User: The target is the CRISPR-associated endoribonuclease Cas2 from Parasutterella: MYTHFLICYDIPNTPKRTKFAEMLKDLGLVALQKSVFYGALTATERHALDFSSRKLLGAEDKCLCIPCVLKPEEFKKSIGYEDFEYSEPDSYGFI

The starting binder is a nanobody: QWQLVESGGGLVQAGGSLRLSCTASGFTFSTALMAWYRQTAGNEREWVAFITSTELILYAKSVKGRFTISRDNAKNTVYLQMNSLKPEDTAVYYCATNLSGRIRAKIDHWGQGTPVTVSS

Where does it sit?

Reply: With each chain numbered sequentially, the binder's CDR2 and CDR3 loops meet a helical surface around target Met23, Asp26, Leu27 and Glu45. CDR3 and the framework also reach the target's C-terminal tail, which includes Pro89, Tyr92 and Phe94. All structures and outcomes here are computed predictions, untested by experiment.

User: The first trial is L33W in CDR1, where Leu33 has no steady target contact. Can it be regarded as beneficial for engaging the target?

Reply: No, it is predicted to be detrimental. The variant cannot be placed reliably on the target. Tryptophan may be too bulky here, but there are no contacts to confirm that.

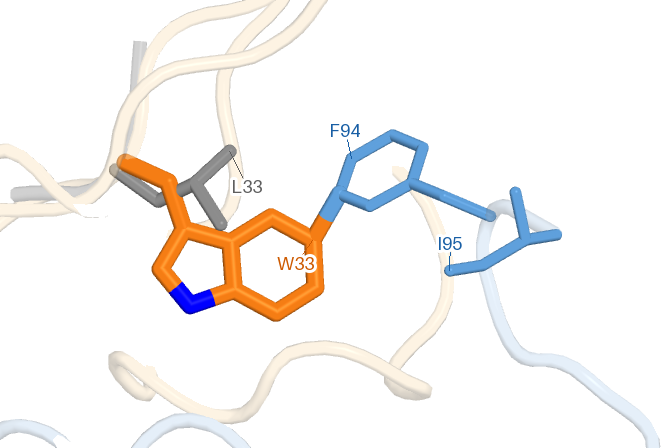
L33W near target Phe94 and Ile95, with the old side chain gray, the new one orange and target residues blue. In every panel, a dashed line is a polar contact in that particular model; some don't hold up in repeat predictions, and the text doesn't count them.

User: Binder Ala105, in CDR3, grazes target Gly93 and Phe94. What verdict would you give A105G?

Reply: Neutral; predicted binding is flat, so the swap is not kept. Gly105 has no steady contact, while binder Trp47 picks up target Phe94. The alanine methyl seems to contribute little.

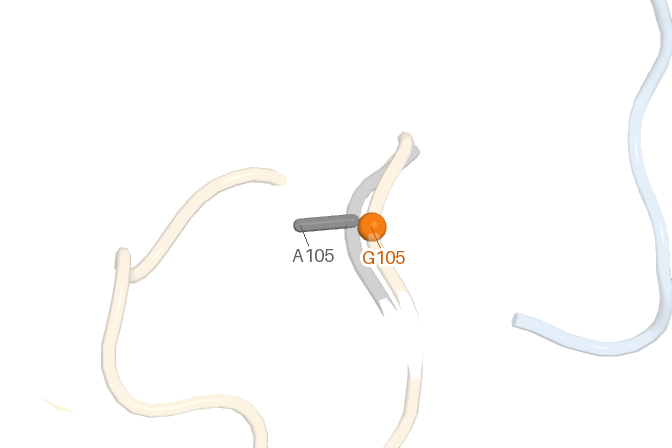
A105G, with no target residue close enough to draw.

User: Binder Ile103 makes a backbone-to-backbone hydrogen bond with target Asp26 and rests against Asp26, Leu27, Glu45 and Tyr92. Tell me whether I103Q leaves binding better or worse.

Reply: Worse, by prediction, and no dependable binding arrangement emerges. A polar amide probably suits the surface around target Leu27 less well than a hydrocarbon does.

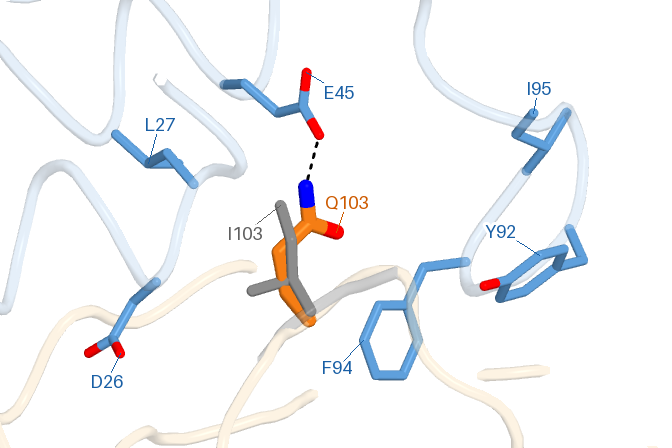
I103Q with target Asp26, Leu27, Glu45 and Tyr92.

User: Binder Thr54 hydrogen-bonds to target Asp26 and touches Lys19, Glu22 and Met23. Binder Arg104 forms a salt bridge with target Glu45, hydrogen-bonds to the Leu27 and Ala40 backbones, and touches Pro89 and Tyr92. Does T54Y with R104T give better affinity than the current lead has?

Reply: No, far poorer predicted affinity, with no trustworthy placement. Tyrosine may crowd the helix, and threonine lacks arginine's reach and charge, but their effects cannot be separated.

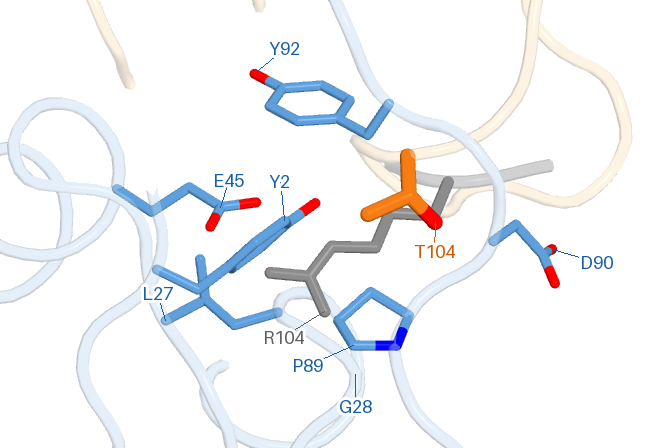
R104T with target Leu27, Glu45, Pro89 and Tyr92.

User: True or false: A105S, at the alanine that brushes target Gly93 and Phe94, would boost affinity.

Reply: False; modelled affinity stays level. Ser105 finds no steady partner, and binder Ile103 loses its packing against target Asp26 and Tyr92. The added hydroxyl apparently has nothing useful to do.

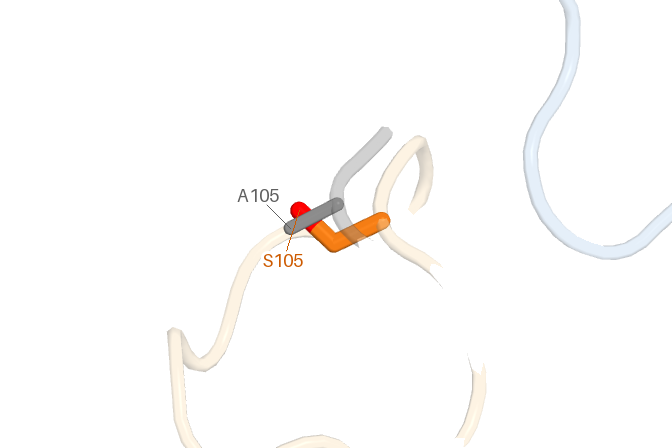
A105S, with no target residue near enough to show.

User: Back to binder Ile103, which lies against target Asp26, Leu27, Glu45 and Tyr92. Can I103L be regarded as beneficial?

Reply: No, it is predicted to be inconsequential, and the starting design remains the current lead. Leu103 keeps the backbone bond and the packing with target Asp26 and Leu27, but lets go of Glu45 and Tyr92. Set beside glutamine, this suggests that hydrophobicity matters more here than exact shape.

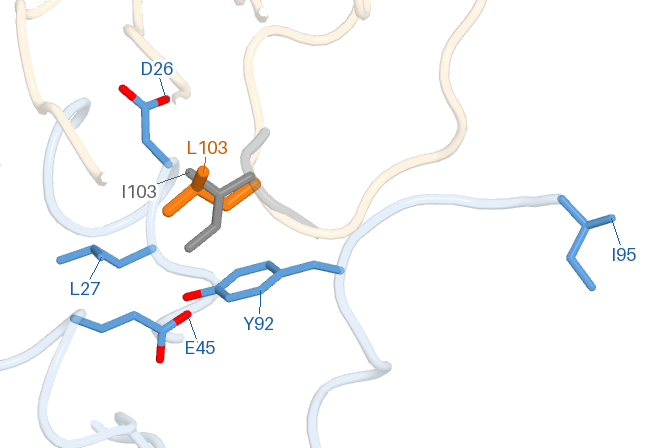
I103L with target Asp26, Leu27, Glu45 and Tyr92.

User: In CDR2, Leu56 sits against target Met23, Leu27 and Ala48. What is your verdict on L56I?

Reply: Favourable; predicted binding goes up, and this becomes the current lead. Ile56 touches only target Leu27. Binder Arg104 gains target Asp90, while binder Thr54, Leu58 and Ile103 lose packing with target Lys19, Ala48 and Asp26, respectively. These contacts do not explain the gain.

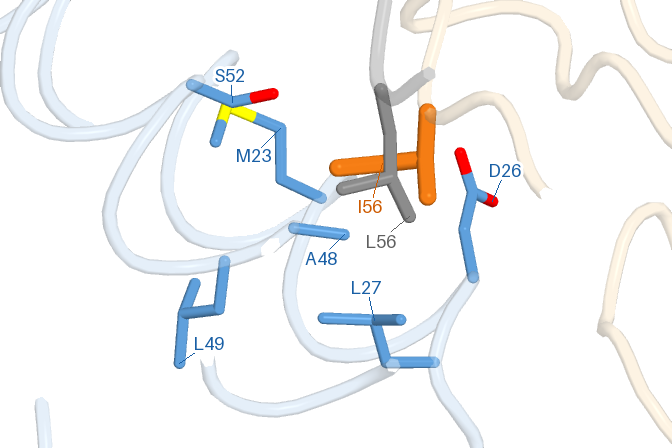
L56I with target Met23, Leu27 and Ala48.

User: Binder Arg104 now hydrogen-bonds to target Tyr2 and the Ala40 backbone, pairs with Glu45, and lies against Tyr2 and Pro89 through Tyr92. Binder Ala105 has no steady contact. Tell me whether R104S with A105G binds better or worse than the current lead.

Reply: Far worse, in the prediction, with no reliable docked arrangement. Since A105G alone was neutral earlier, losing the arginine's network is the likelier cause.

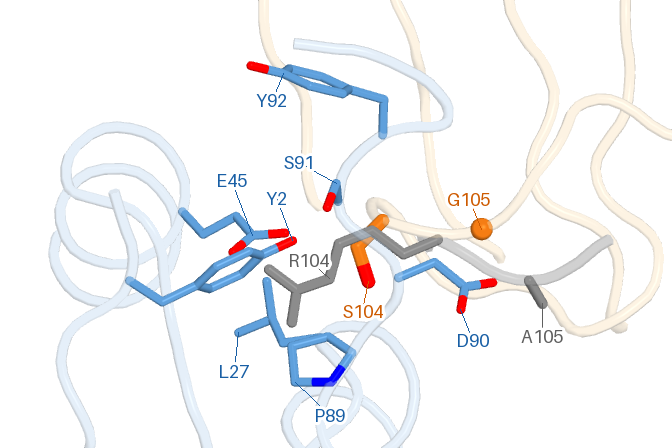
R104S and A105G with target Tyr2, Glu45, Pro89 and Tyr92.

User: In CDR3, Gly101 grazes target Asp26, and Ile107 grazes target Gly93 and Phe94. Does G101R with I107M give better affinity?

Reply: No, poorer predicted affinity. Arg101 forms salt bridges with target Glu22 and Asp26, while Met107 has no steady contact. Binder Trp47 and Lys106 gain target Phe94 and Ile95, respectively, and binder Arg104 loses target Asp90. The contacts leave the decline unexplained; perhaps the loop needs glycine's flexibility or isoleucine's shape.

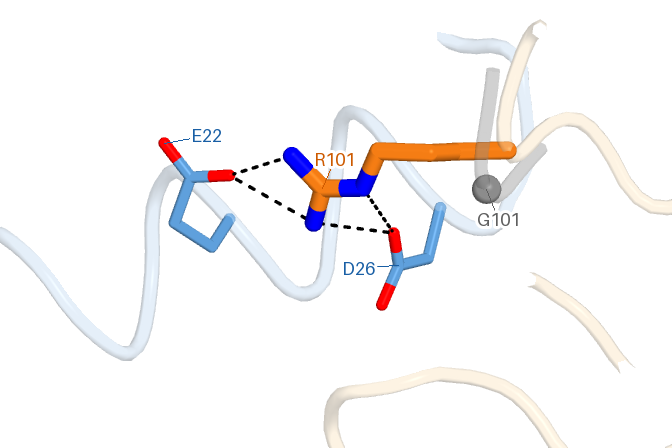
G101R with target Glu22 and Asp26.

User: Binder Arg102 leans on target Asp26. True or false: R102S would boost affinity.

Reply: True, predicted affinity goes up, and R102S joins L56I in the current lead. Ser102 only brushes target Lys25, Asp26 and Gly28, and binder Arg104 loses packing with target Tyr2, Asp90 and Tyr92. The contacts offer no clear reason, though a small, uncharged residue may sit more easily beside the target's positive Lys25.

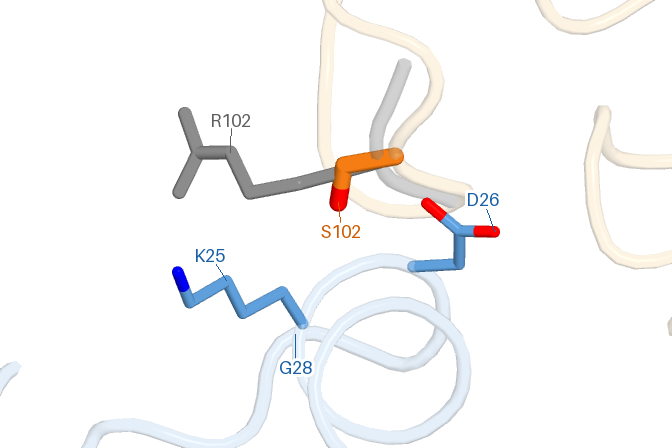
R102S with target Lys25, Asp26 and Gly28.

User: Binder Leu58 rests on target Thr44 and Glu45, and binder Ser102 has those light contacts. Can L58I with S102R be regarded as beneficial?

Reply: No, the pair is predicted to be detrimental. Ile58 keeps its partners and adds target Tyr92, Arg102 lies against target Lys25 and Asp26, and binder Arg104 regains target Tyr2, Asp90 and Tyr92. Undoing the helpful R102S plausibly explains the decline despite the added contacts, although L58I's share is unknown.

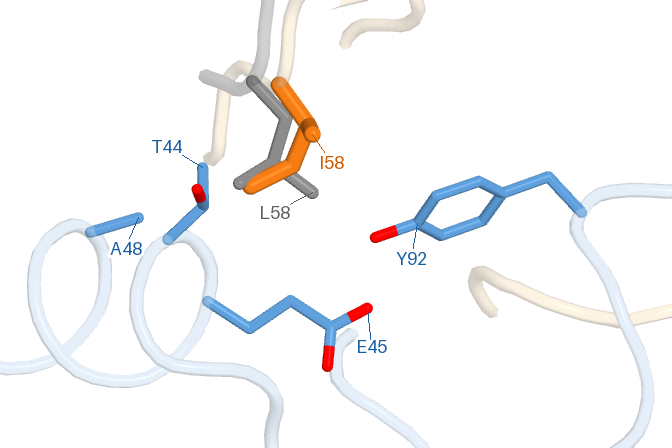
L58I with target Thr44, Glu45, Ala48 and Tyr92.

User: In the current lead, Arg104 pairs with target Glu45, hydrogen-bonds to the Leu27 and Ala40 backbones and touches Pro89. Binder Ala105 grazes target Gly93. What verdict would you give R104S with A105G here?

Reply: Favourable; predicted binding goes up, and both swaps are kept. Ser104 touches only target Pro89, Gly105 has no steady contact, and binder Ile56 loses a contact with target Ala48. The framework, however, takes hold of the tail: binder Tyr37 meets target Ile95, binder Arg45 bonds to it backbone to backbone, and binder Glu46 meets target Phe94.

The same swaps fared far worse with Arg102 in the binder, so their effect depends on that neighbour. Perhaps a CDR3 with neither arginine can settle in a way that brings the framework and tail together.

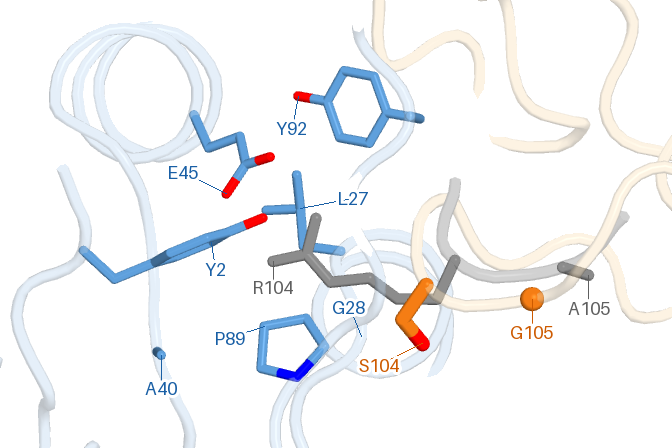
R104S and A105G with target Leu27, Ala40, Glu45 and Pro89.

User: Binder Ser102 now hydrogen-bonds to the backbones of target Lys25 and Gly28 and touches Asp26. Tell me whether S102G leaves binding better or worse.

Reply: Far worse, as modelled. Gly102 only skims target Asp26, and the binder shifts position. Serine's hydroxyl probably pins the loop at close range, which glycine cannot do and arginine may be too long to do as well.

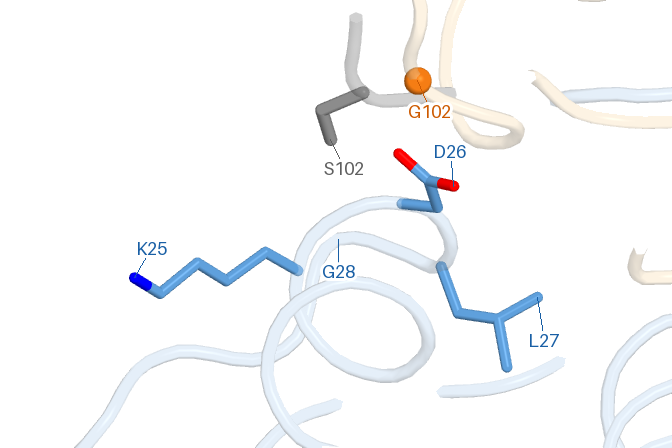
S102G with target Lys25, Asp26, Leu27 and Gly28.

User: Binder Ile56 now nestles against target Met23 and Leu27. Does I56N give better affinity than the current lead has?

Reply: No, far poorer predicted affinity, and the binder's placement becomes uncertain. Asparagine is similar in size but polar, so it probably mismatches a greasy patch that accepts both leucine and isoleucine.

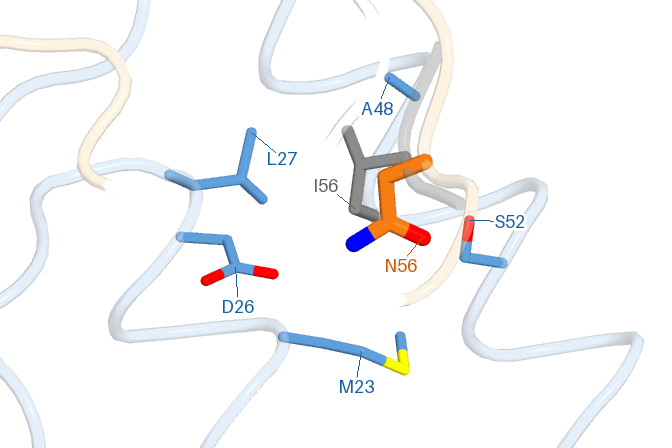
I56N laid onto the earlier design's pose, with target Met23, Asp26 and Leu27.

User: Binder Thr54 hydrogen-bonds to target Asp26 and touches Glu22 and Met23. Binder Ile103 bonds to the backbone of target Asp26 and touches Leu27 and Glu45. True or false: T54V with I103L would boost affinity.

Reply: False; predicted affinity falls sharply, and no convincing complex emerges. I103L was tolerated earlier, so suspicion falls on valine, which has threonine's shape without the hydroxyl for target Asp26. The binder has changed since then, however, and either swap could contribute.

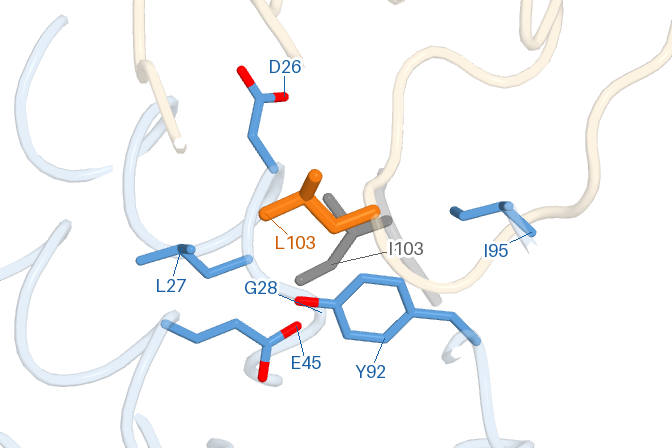
I103L with target Asp26, Leu27, Gly28 and Glu45.

User: In CDR2, Phe50 lies against target Tyr92. Can F50L be regarded as beneficial?

Reply: No, it is predicted to be strongly detrimental. Leu50 meets target Phe94 instead, and the binder shifts. Binder Ile56 gains target Ala48, but binder Tyr37 and Arg45 lose their hydrogen bonds to the backbones of target Tyr92 and Ile95, and binder Glu44 loses target Phe94. The aromatic ring likely holds the tail in register with the framework.

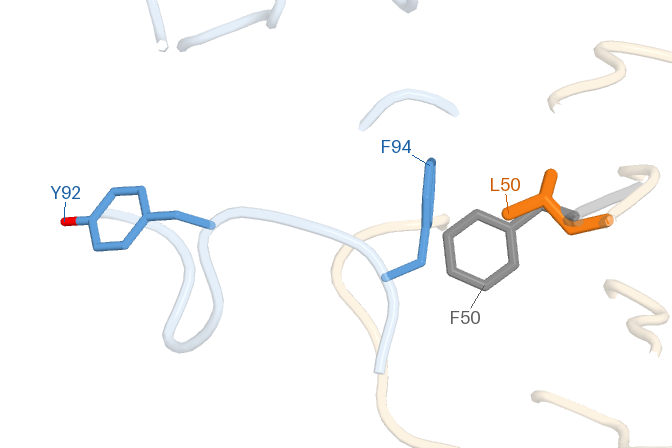
F50L with target Tyr92 and Phe94.

User: Which design comes out best overall?

Reply: The one carrying L56I, R102S, R104S and A105G. It is predicted to bind far better than the start, with a confidently modelled interface.

Its sequence is: QWQLVESGGGLVQAGGSLRLSCTASGFTFSTALMAWYRQTAGNEREWVAFITSTEIILYAKSVKGRFTISRDNAKNTVYLQMNSLKPEDTAVYYCATNLSGSISGKIDHWGQGTPVTVSS

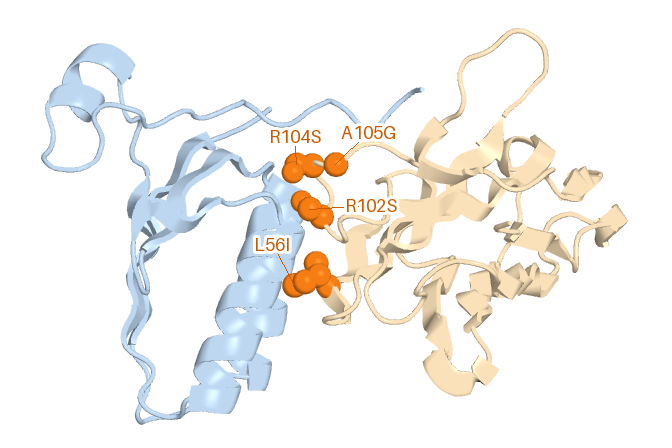
The final complex, with the target pale blue, the binder pale orange and side chains that differ from the start as orange spheres.

User: What does this target want from a binder?

Reply: On the helical surface, the predictions favour small hydroxyl-bearing residues beside hydrophobic ones. Binder Thr52 and Thr54 hydrogen-bond to target Asp26, and binder Ser102 to the backbones of target Lys25 and Gly28. Binder Ile56 and Ile103 cover the patch around target Leu27, with Ile103 also bonding to the backbone of target Asp26, while binder Leu58 rests on target Thr44 and Glu45.

At the tail, they favour an aromatic binder Phe50 against target Tyr92, with framework Tyr37, Glu44 through Trp47, and Trp110 holding target Tyr92 through Ile95. Serine and glycine at binder positions 104 and 105 are favoured as a pair, but only with Ser102 already in place.

In the binder, the predictions argue against polar amides at 56 or 103, tryptophan at 33, leucine at 50, and glycine or arginine at 102. Replacing Thr54 also looks risky, though it is only tried alongside other swaps. Extra contacts, even salt bridges, do not by themselves mean better predicted binding.